Client: The target is a winged helix-turn-helix DNA-binding protein from Halobacteria.

Target sequence: MSIRNQQSMGFDRKEIDDKILDVLTEGRNVPSNIADELDVTRQYVQQRLQLLEAADYVQNIGRGVYELIEDPREEETHNEE

Starting antibody Fv: VH: QVQLQESGPGLVKPSETLSLTCTVSGFPVSSYGNHWVRQAPGKGLEWLGVIYEGDVTFYNTPFTSRLTISVDTSKNQFSLKLSSVTAADTAVYYCARDDYSAFDHWGQGTLVTVSS VL: EIVLTQSPDFQSVTPKEKVTITCRASQSVGKFLHWYQQKPDQSPKLLIKHASTLESGIPSRFSGSGSGTDFTLTINSLEAEDAATYYCQQTDNNNLTFGQGTKLEIK

Modelled complex:
Amino acid sequence: MSIRNQQSMGFDRKEIDDKILDVLTEGRNVPSNIADELDVTRQYVQQRLQLLEAADYVQNIGRGVYELIEDPREEETHNEE
Amino acid sequence: QVQLQESGPGLVKPSETLSLTCTVSGFPVSSYGNHWVRQAPGKGLEWLGVIYEGDVTFYNTPFTSRLTISVDTSKNQFSLKLSSVTAADTAVYYCARDDYSAFDHWGQGTLVTVSS
Amino acid sequence: EIVLTQSPDFQSVTPKEKVTITCRASQSVGKFLHWYQQKPDQSPKLLIKHASTLESGIPSRFSGSGSGTDFTLTINSLEAEDAATYYCQQTDNNNLTFGQGTKLEIK
Repeated sequence: MSIRNQQSMGFDRKEIDDKILDVLTEGRNVPSNIADELDVTRQYVQQRLQLLEAADYVQNIGRGVYELIEDPREEETHNEE
Repeated sequence: QVQLQESGPGLVKPSETLSLTCTVSGFPVSSYGNHWVRQAPGKGLEWLGVIYEGDVTFYNTPFTSRLTISVDTSKNQFSLKLSSVTAADTAVYYCARDDYSAFDHWGQGTLVTVSS
Repeated sequence: EIVLTQSPDFQSVTPKEKVTITCRASQSVGKFLHWYQQKPDQSPKLLIKHASTLESGIPSRFSGSGSGTDFTLTINSLEAEDAATYYCQQTDNNNLTFGQGTKLEIK
């Protein structure tokens, strides 16, 4: 089991995280656009992105632009033994 | 039954640190954004800062050098420390919860007076 | 910093009348503007979020409208219990701000 999978098994994903991941599946994005689309505050989106980044699902590729690295909803099925 | 309750000393001497605690019930402190807002006597509302899960904080710009917000999940509390206070920091201090949009629940407020 | 300017600062009004309070933002905040009521010696209470969505438990005589920079809070048929100070708040950036407040008194 990889370090990412161990972190993702401990990550308590919220419904908003799935919506953020859906937006990032469509491409790179910034917190302000994600907040507008999801009808939540920019602070909240940025907070969730920091937690998703710490779990290695997304990354800040510079100047506040975020990109999906790995979708935990797909990863969960790959690590069953 | 969501509730927030501020506690701490009502009198603080100039140059010392103002320290307040908000005890929350009806929800886990880690599940929402937890804000501090103050109101000087006869004045409007001033947002100070917020803490979210994962110790993610945002502070109102003029307070970034003096303000620390922290959380104690075992006690279901979050706290404010404001260093180097002056008479300008005399205010009623509120804690409030955001519902990821707006502040849907507020504490009753506690007056803190900064005086010699 | 996004500055919110409310108008009027103060208004003395008669029950049953319609009251309009405005909030102007120094730059667009989209719909991320909220309204609070603060009665004397009480904490603020959320009335309206996202410019126009009435919070649960708030009387239908309260309504909000606007987007971008210009927002309005309307109280249709004012009640005596509505004597309070009203604040707008923006949450469109990481540095949240409130308007300076509008105090309503009942004649």

Consultant: Every structure here, and every gain, loss or tie, is computed rather than measured.

Client: With each chain numbered sequentially, the first variant changes heavy-chain phenylalanine 58 to tyrosine and light-chain leucine 96 to glutamate. What happens?

Consultant: Both original residues touch target Gln43, and Phe58 also meets target Gln46. The variant ranks worse, with no reliable pose. Added polarity may disrupt the packing around Gln43, but neither edit can be singled out.

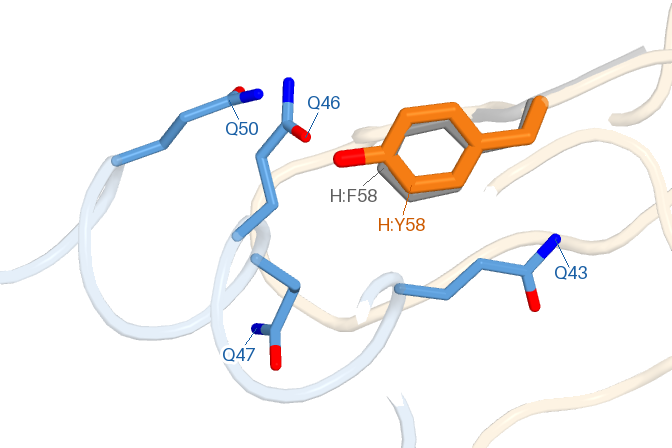
Heavy-chain phenylalanine 58 to tyrosine, overlaid on the earlier pose, with the old side chain gray, the new orange, and target residues including Gln43 and Gln46 blue. In every panel, a dashed line is a polar contact in that particular model; some don't hold up in repeat predictions, and the text doesn't count them.

Client: What about heavy-chain tyrosine 52 to phenylalanine with light-chain phenylalanine 32 to histidine?

Consultant: Tyr52 lies against target Gln43, Tyr44 and Gln47, hydrogen-bonding to Gln43, while Phe32 touches target Asp36 and Val40. Predicted affinity increases greatly, making this the running best. Phe52 keeps the packing without the hydrogen bond, His32 hydrogen-bonds to Asp36, and light-chain Lys31 loses its salt bridge to target Asp39. A polar ring may suit Asp36 better, though either edit could supply the gain.

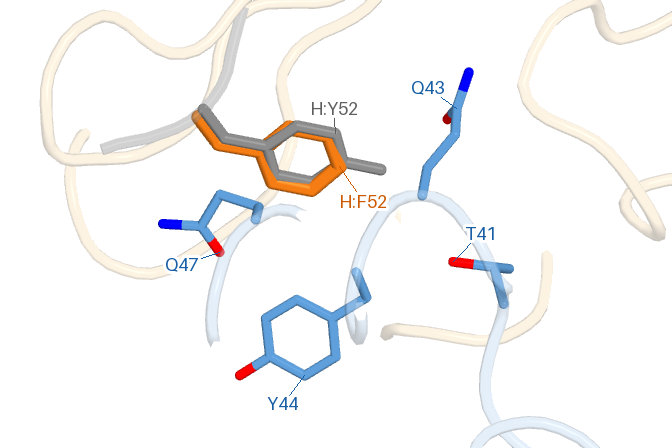
Heavy-chain tyrosine 52 to phenylalanine, beside target Gln43, Tyr44 and Gln47.

Client: And heavy-chain tyrosine 100 to asparagine?

Consultant: This CDR-H3 tyrosine rests on target Val40 and Tyr44, and its backbone hydrogen-bonds to that of target Thr41. The variant is a far poorer predicted binder. Its placement is uncertain, but asparagine probably cannot replace a ring against Tyr44.

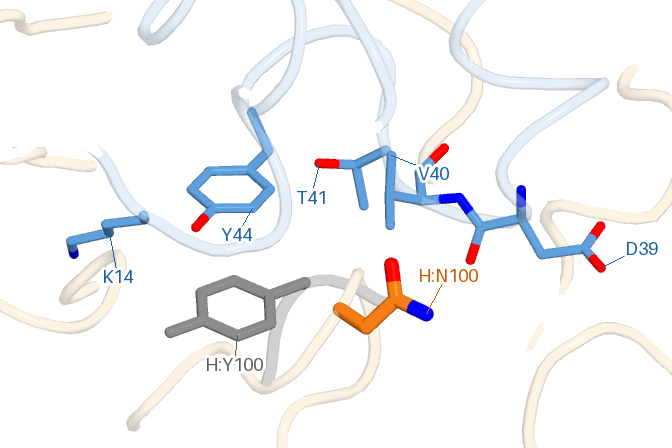
Heavy-chain tyrosine 100 to asparagine, overlaid on the earlier pose near target Val40, Thr41 and Tyr44.

Client: How about heavy-chain glutamate 53 to aspartate with light-chain asparagine 94 to leucine?

Consultant: Glu53 forms salt bridges with target Lys14 and Arg48, a backbone hydrogen bond to target Gln47, and a contact with target Leu51. Asn94 touches target Gln43 and hydrogen-bonds to it through the backbone. The pair ranks far worse, leaving no dependable structure to show why.

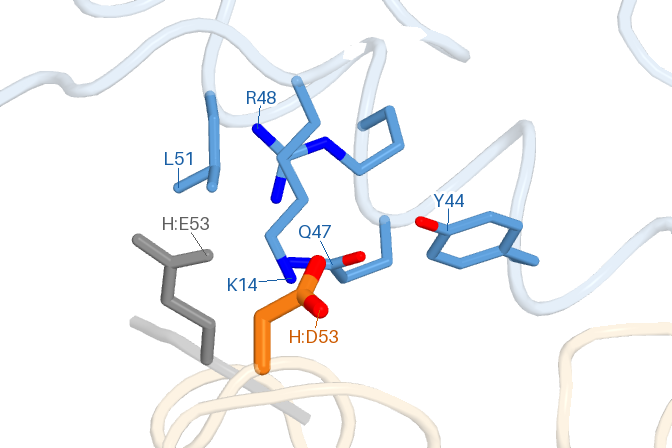
Heavy-chain glutamate 53 to aspartate, overlaid on the earlier pose near target Lys14 and Arg48.

Client: Light-chain asparagine 94 to leucine alone?

Consultant: Replacing this CDR-L3 neighbour of target Gln43 is far inferior by the score. No trustworthy pose emerges; a branched hydrocarbon may fit poorly in such polar surroundings.

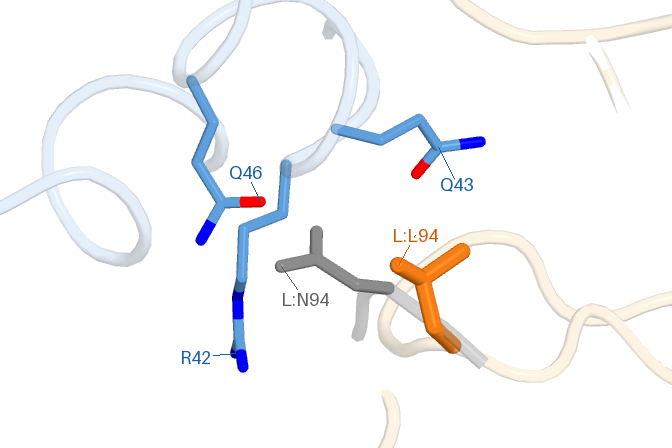
Light-chain asparagine 94 to leucine, near target Arg42, Gln43 and Gln46.

Client: And heavy-chain glutamate 53 to aspartate alone?

Consultant: This shortens the partner of target Lys14 and Arg48. Predicted affinity decreases sharply, and the binding geometry is unresolved. Since the charge is preserved, glutamate's reach is probably what matters.

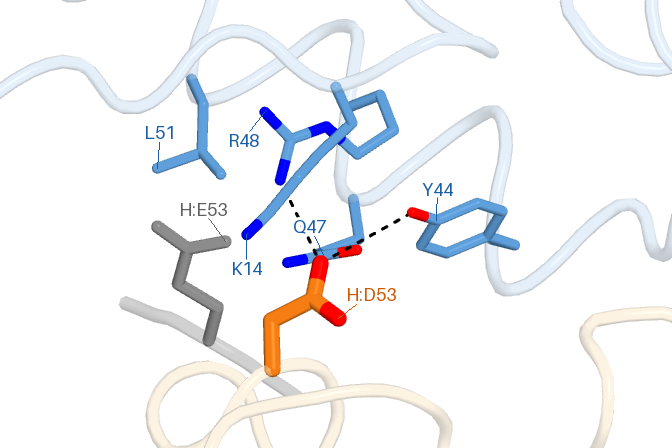
Heavy-chain glutamate 53 to aspartate, near target Lys14, Gln47 and Arg48.

Client: What does heavy-chain serine 101 to isoleucine do?

Consultant: Ser101, in CDR-H3, only grazes target Asp39 and Thr41. The variant ranks better and becomes the running best. Isoleucine touches the same residues just as lightly, so the contacts do not explain the gain.

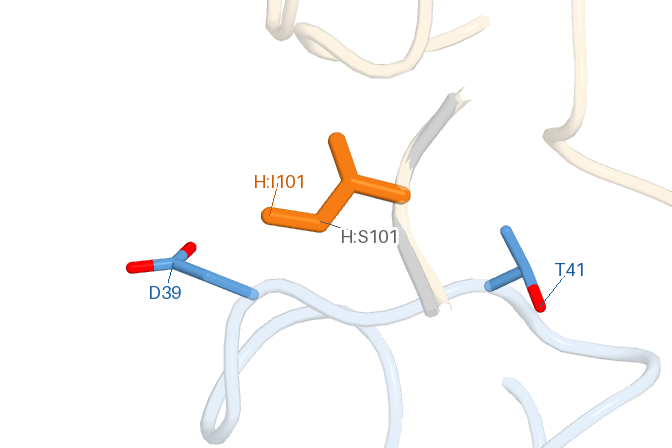
Heavy-chain serine 101 to isoleucine, beside target Asp39 and Thr41.

Client: Light-chain asparagine 94 to serine?

Consultant: Asn94 offers target Gln43 both packing and a backbone hydrogen bond. Serine gives a poorer predicted binder. The bond survives, and light-chain His50 gains one to the backbone of target Asp39, but the packing on Gln43 disappears, suggesting serine is too small.

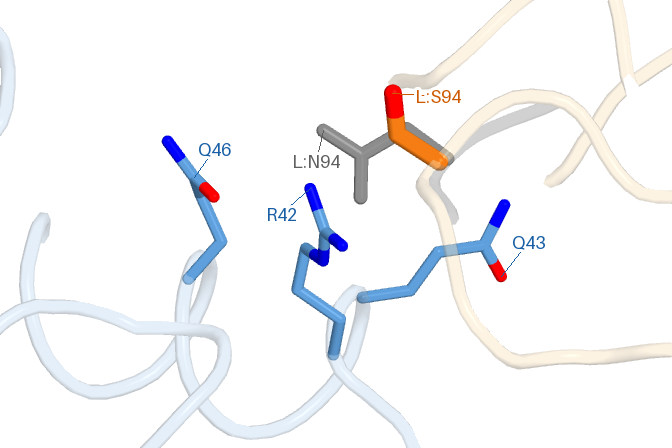
Light-chain asparagine 94 to serine, near target Arg42, Gln43 and Gln46.

Client: How does heavy-chain glycine 54 to phenylalanine fare?

Consultant: Gly54, in CDR-H2, scarcely reaches target Leu51. The edit is inferior by the score, although the ring meets target Gln6 and Leu51, and light-chain His32 now presses against target Asp36. The added contacts do not explain the loss; perhaps the loop needs glycine's flexibility.

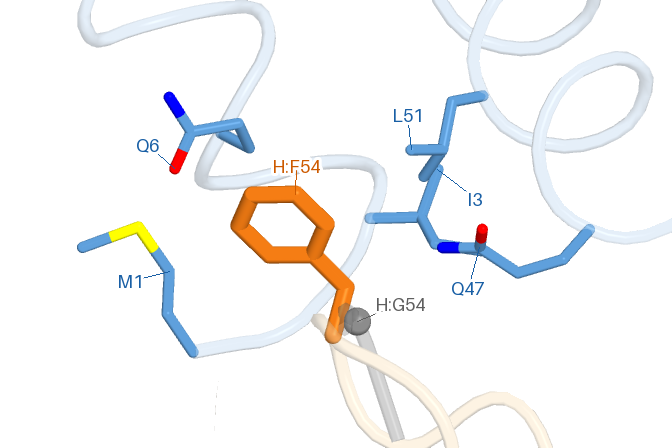
Heavy-chain glycine 54 to phenylalanine, near target Gln6 and Leu51.

Client: Heavy-chain phenylalanine 58 to leucine?

Consultant: The ring spans target Gln43 and Gln46. Predicted affinity decreases greatly. Leucine retains only Gln43, suggesting that covering both helical glutamines takes a broad, flat side chain.

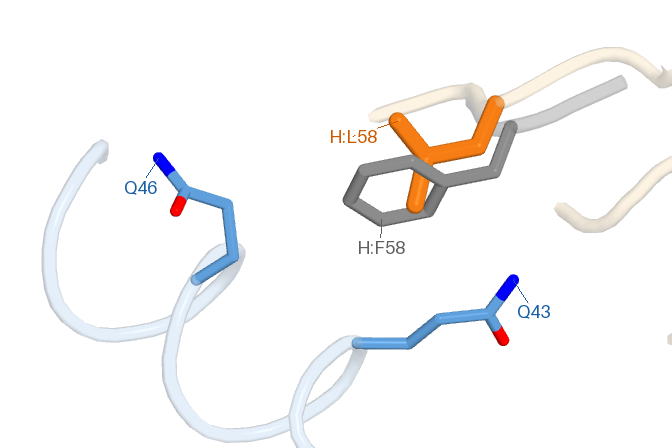
Heavy-chain phenylalanine 58 to leucine, beside target Gln43 and Gln46.

Client: What about heavy-chain tyrosine 100 to phenylalanine?

Consultant: Tyr100 leans on target Val40 and Tyr44. The variant ranks about the same, so tyrosine stays. Phenylalanine loses Val40 but keeps Tyr44 and the backbone bond to target Thr41, so the hydroxyl looks dispensable.

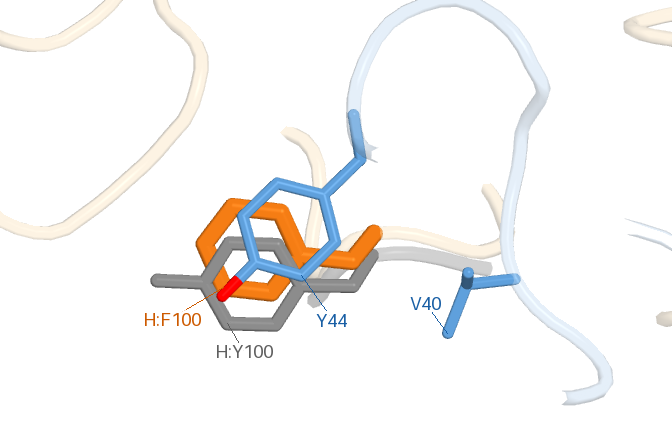
Heavy-chain tyrosine 100 to phenylalanine, beside target Val40 and Tyr44.

Client: And heavy-chain valine 50 to leucine with heavy-chain phenylalanine 58 to asparagine?

Consultant: Val50 brushes target Gln43, while Phe58 covers target Gln43 and Gln46. This is a far poorer predicted binder, and it cannot be placed reliably. Crowding at 50, losing the ring at 58, or both could be responsible.

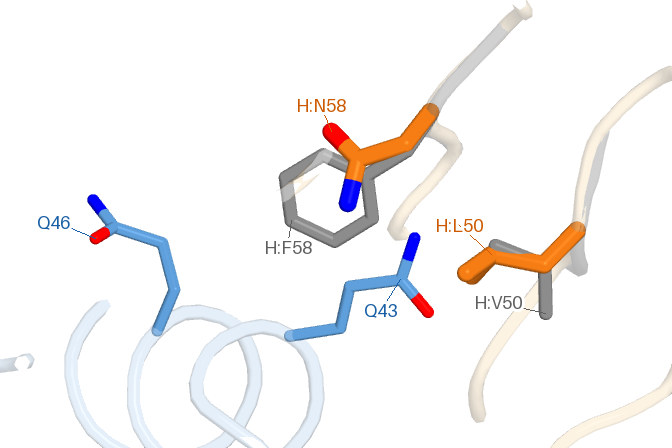
Heavy-chain valine 50 to leucine and phenylalanine 58 to asparagine, overlaid on the earlier pose near target Gln43 and Gln46.

Client: Heavy-chain tyrosine 100 to histidine?

Consultant: The tyrosine contacts target Val40, Thr41 and Tyr44. Histidine is superior by the score and joins the running best. It keeps the Thr41 backbone bond and Tyr44 packing, consistent with a preference for a ring. Phenylalanine does likewise, so these contacts leave histidine's advantage unexplained.

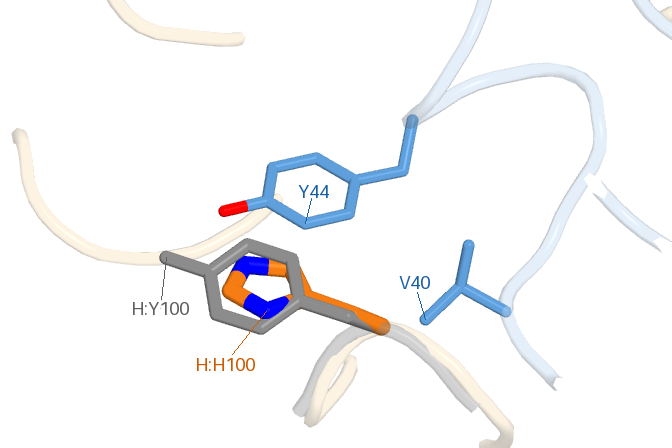
Heavy-chain tyrosine 100 to histidine, beside target Val40 and Tyr44.

Client: How about heavy-chain phenylalanine 52 to aspartate?

Consultant: Phe52 nestles against target Gln43, Tyr44 and Gln47. The variant ranks far worse, without a credible pose. A short, charged group probably loses that packing and is costly to bury.

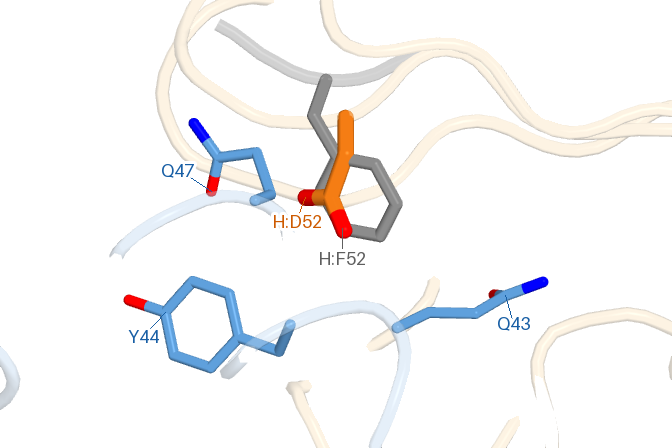
Heavy-chain phenylalanine 52 to aspartate, overlaid on the earlier pose near target Gln43, Tyr44 and Gln47.

Client: Heavy-chain valine 50 to leucine by itself?

Consultant: Valine makes only faint contact with target Gln43. Predicted affinity decreases steeply. Leucine presses on Gln43 and light-chain Asn94 gains a hydrogen bond to target Gln46, but light-chain Thr91 loses its contact with target Thr41. The extra bulk may shift the fit across both chains.

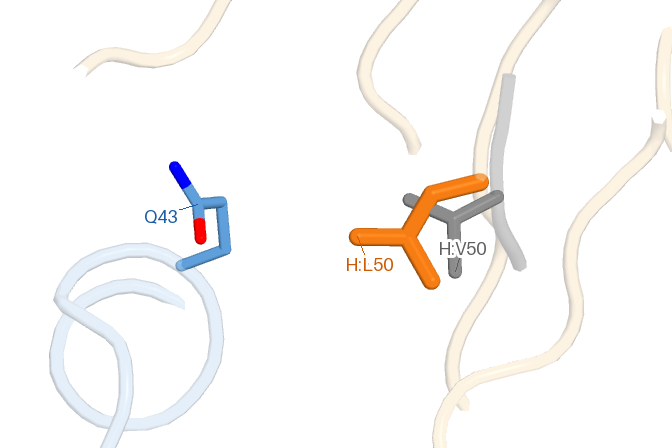
Heavy-chain valine 50 to leucine, beside target Gln43.

Client: And light-chain aspartate 92 to phenylalanine?

Consultant: Asp92 makes a salt bridge and a backbone hydrogen bond with target Arg42, but sits near the like-charged target Asp36. Predicted affinity is essentially unchanged, and aspartate stays. Only the backbone bond remains with phenylalanine, so relief from repulsion may offset the lost bridge.

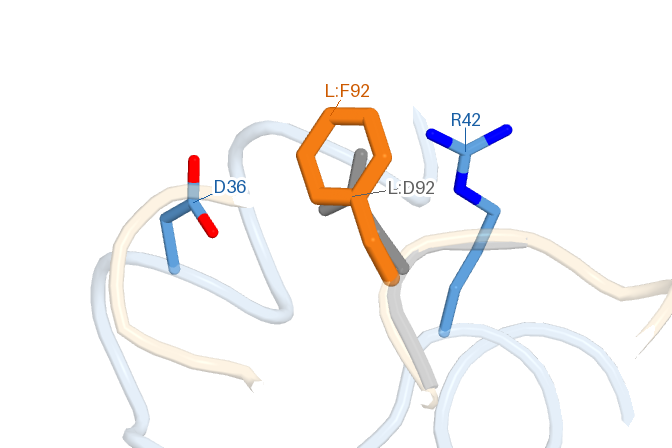
Light-chain aspartate 92 to phenylalanine, near target Asp36 and Arg42.

Client: Which design is best overall?

Consultant: It combines heavy-chain tyrosine 52 to phenylalanine, serine 101 to isoleucine and tyrosine 100 to histidine with light-chain phenylalanine 32 to histidine. It ranks far better than the start, with a confidently modelled interface.

Its sequence: VH: QVQLQESGPGLVKPSETLSLTCTVSGFPVSSYGNHWVRQAPGKGLEWLGVIFEGDVTFYNTPFTSRLTISVDTSKNQFSLKLSSVTAADTAVYYCARDDHIAFDHWGQGTLVTVSS VL: EIVLTQSPDFQSVTPKEKVTITCRASQSVGKHLHWYQQKPDQSPKLLIKHASTLESGIPSRFSGSGSGTDFTLTINSLEAEDAATYYCQQTDNNNLTFGQGTKLEIK

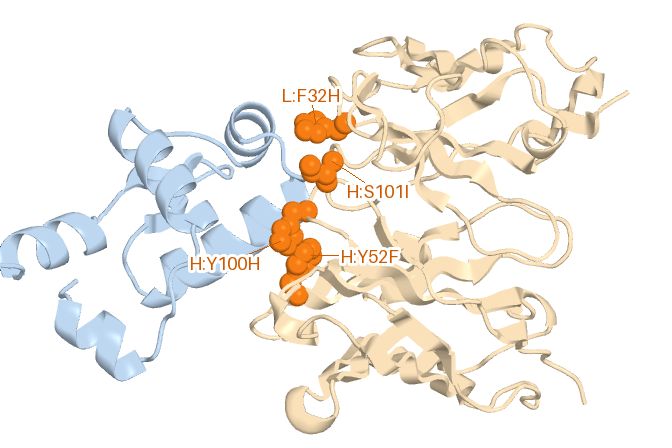
The whole final complex, with the target pale blue, the binder pale orange, and side chains that differ from the start as orange spheres.

Client: What does this target want from a binder?

Consultant: The predictions favor phenylalanines at heavy-chain 52 and 58, against the target helix bearing Gln43, Tyr44, Gln46 and Gln47, and glutamate at heavy-chain 53 to reach target Lys14 and Arg48. At heavy-chain 100 they favor a ring against target Tyr44, with histidine the best tried, and at 101 isoleucine over serine.

On the light chain, they favor asparagine at 94 against target Gln43, while 92 accepts aspartate or phenylalanine, both keeping the backbone bond to target Arg42. Light-chain His32, facing target Asp36, is supported only alongside heavy-chain Phe52.

They disfavor extra bulk at heavy-chain 50 and 54, a shorter acid at 53, and loss of the rings at 52, 58 or 100, as well as leucine or serine at light-chain 94.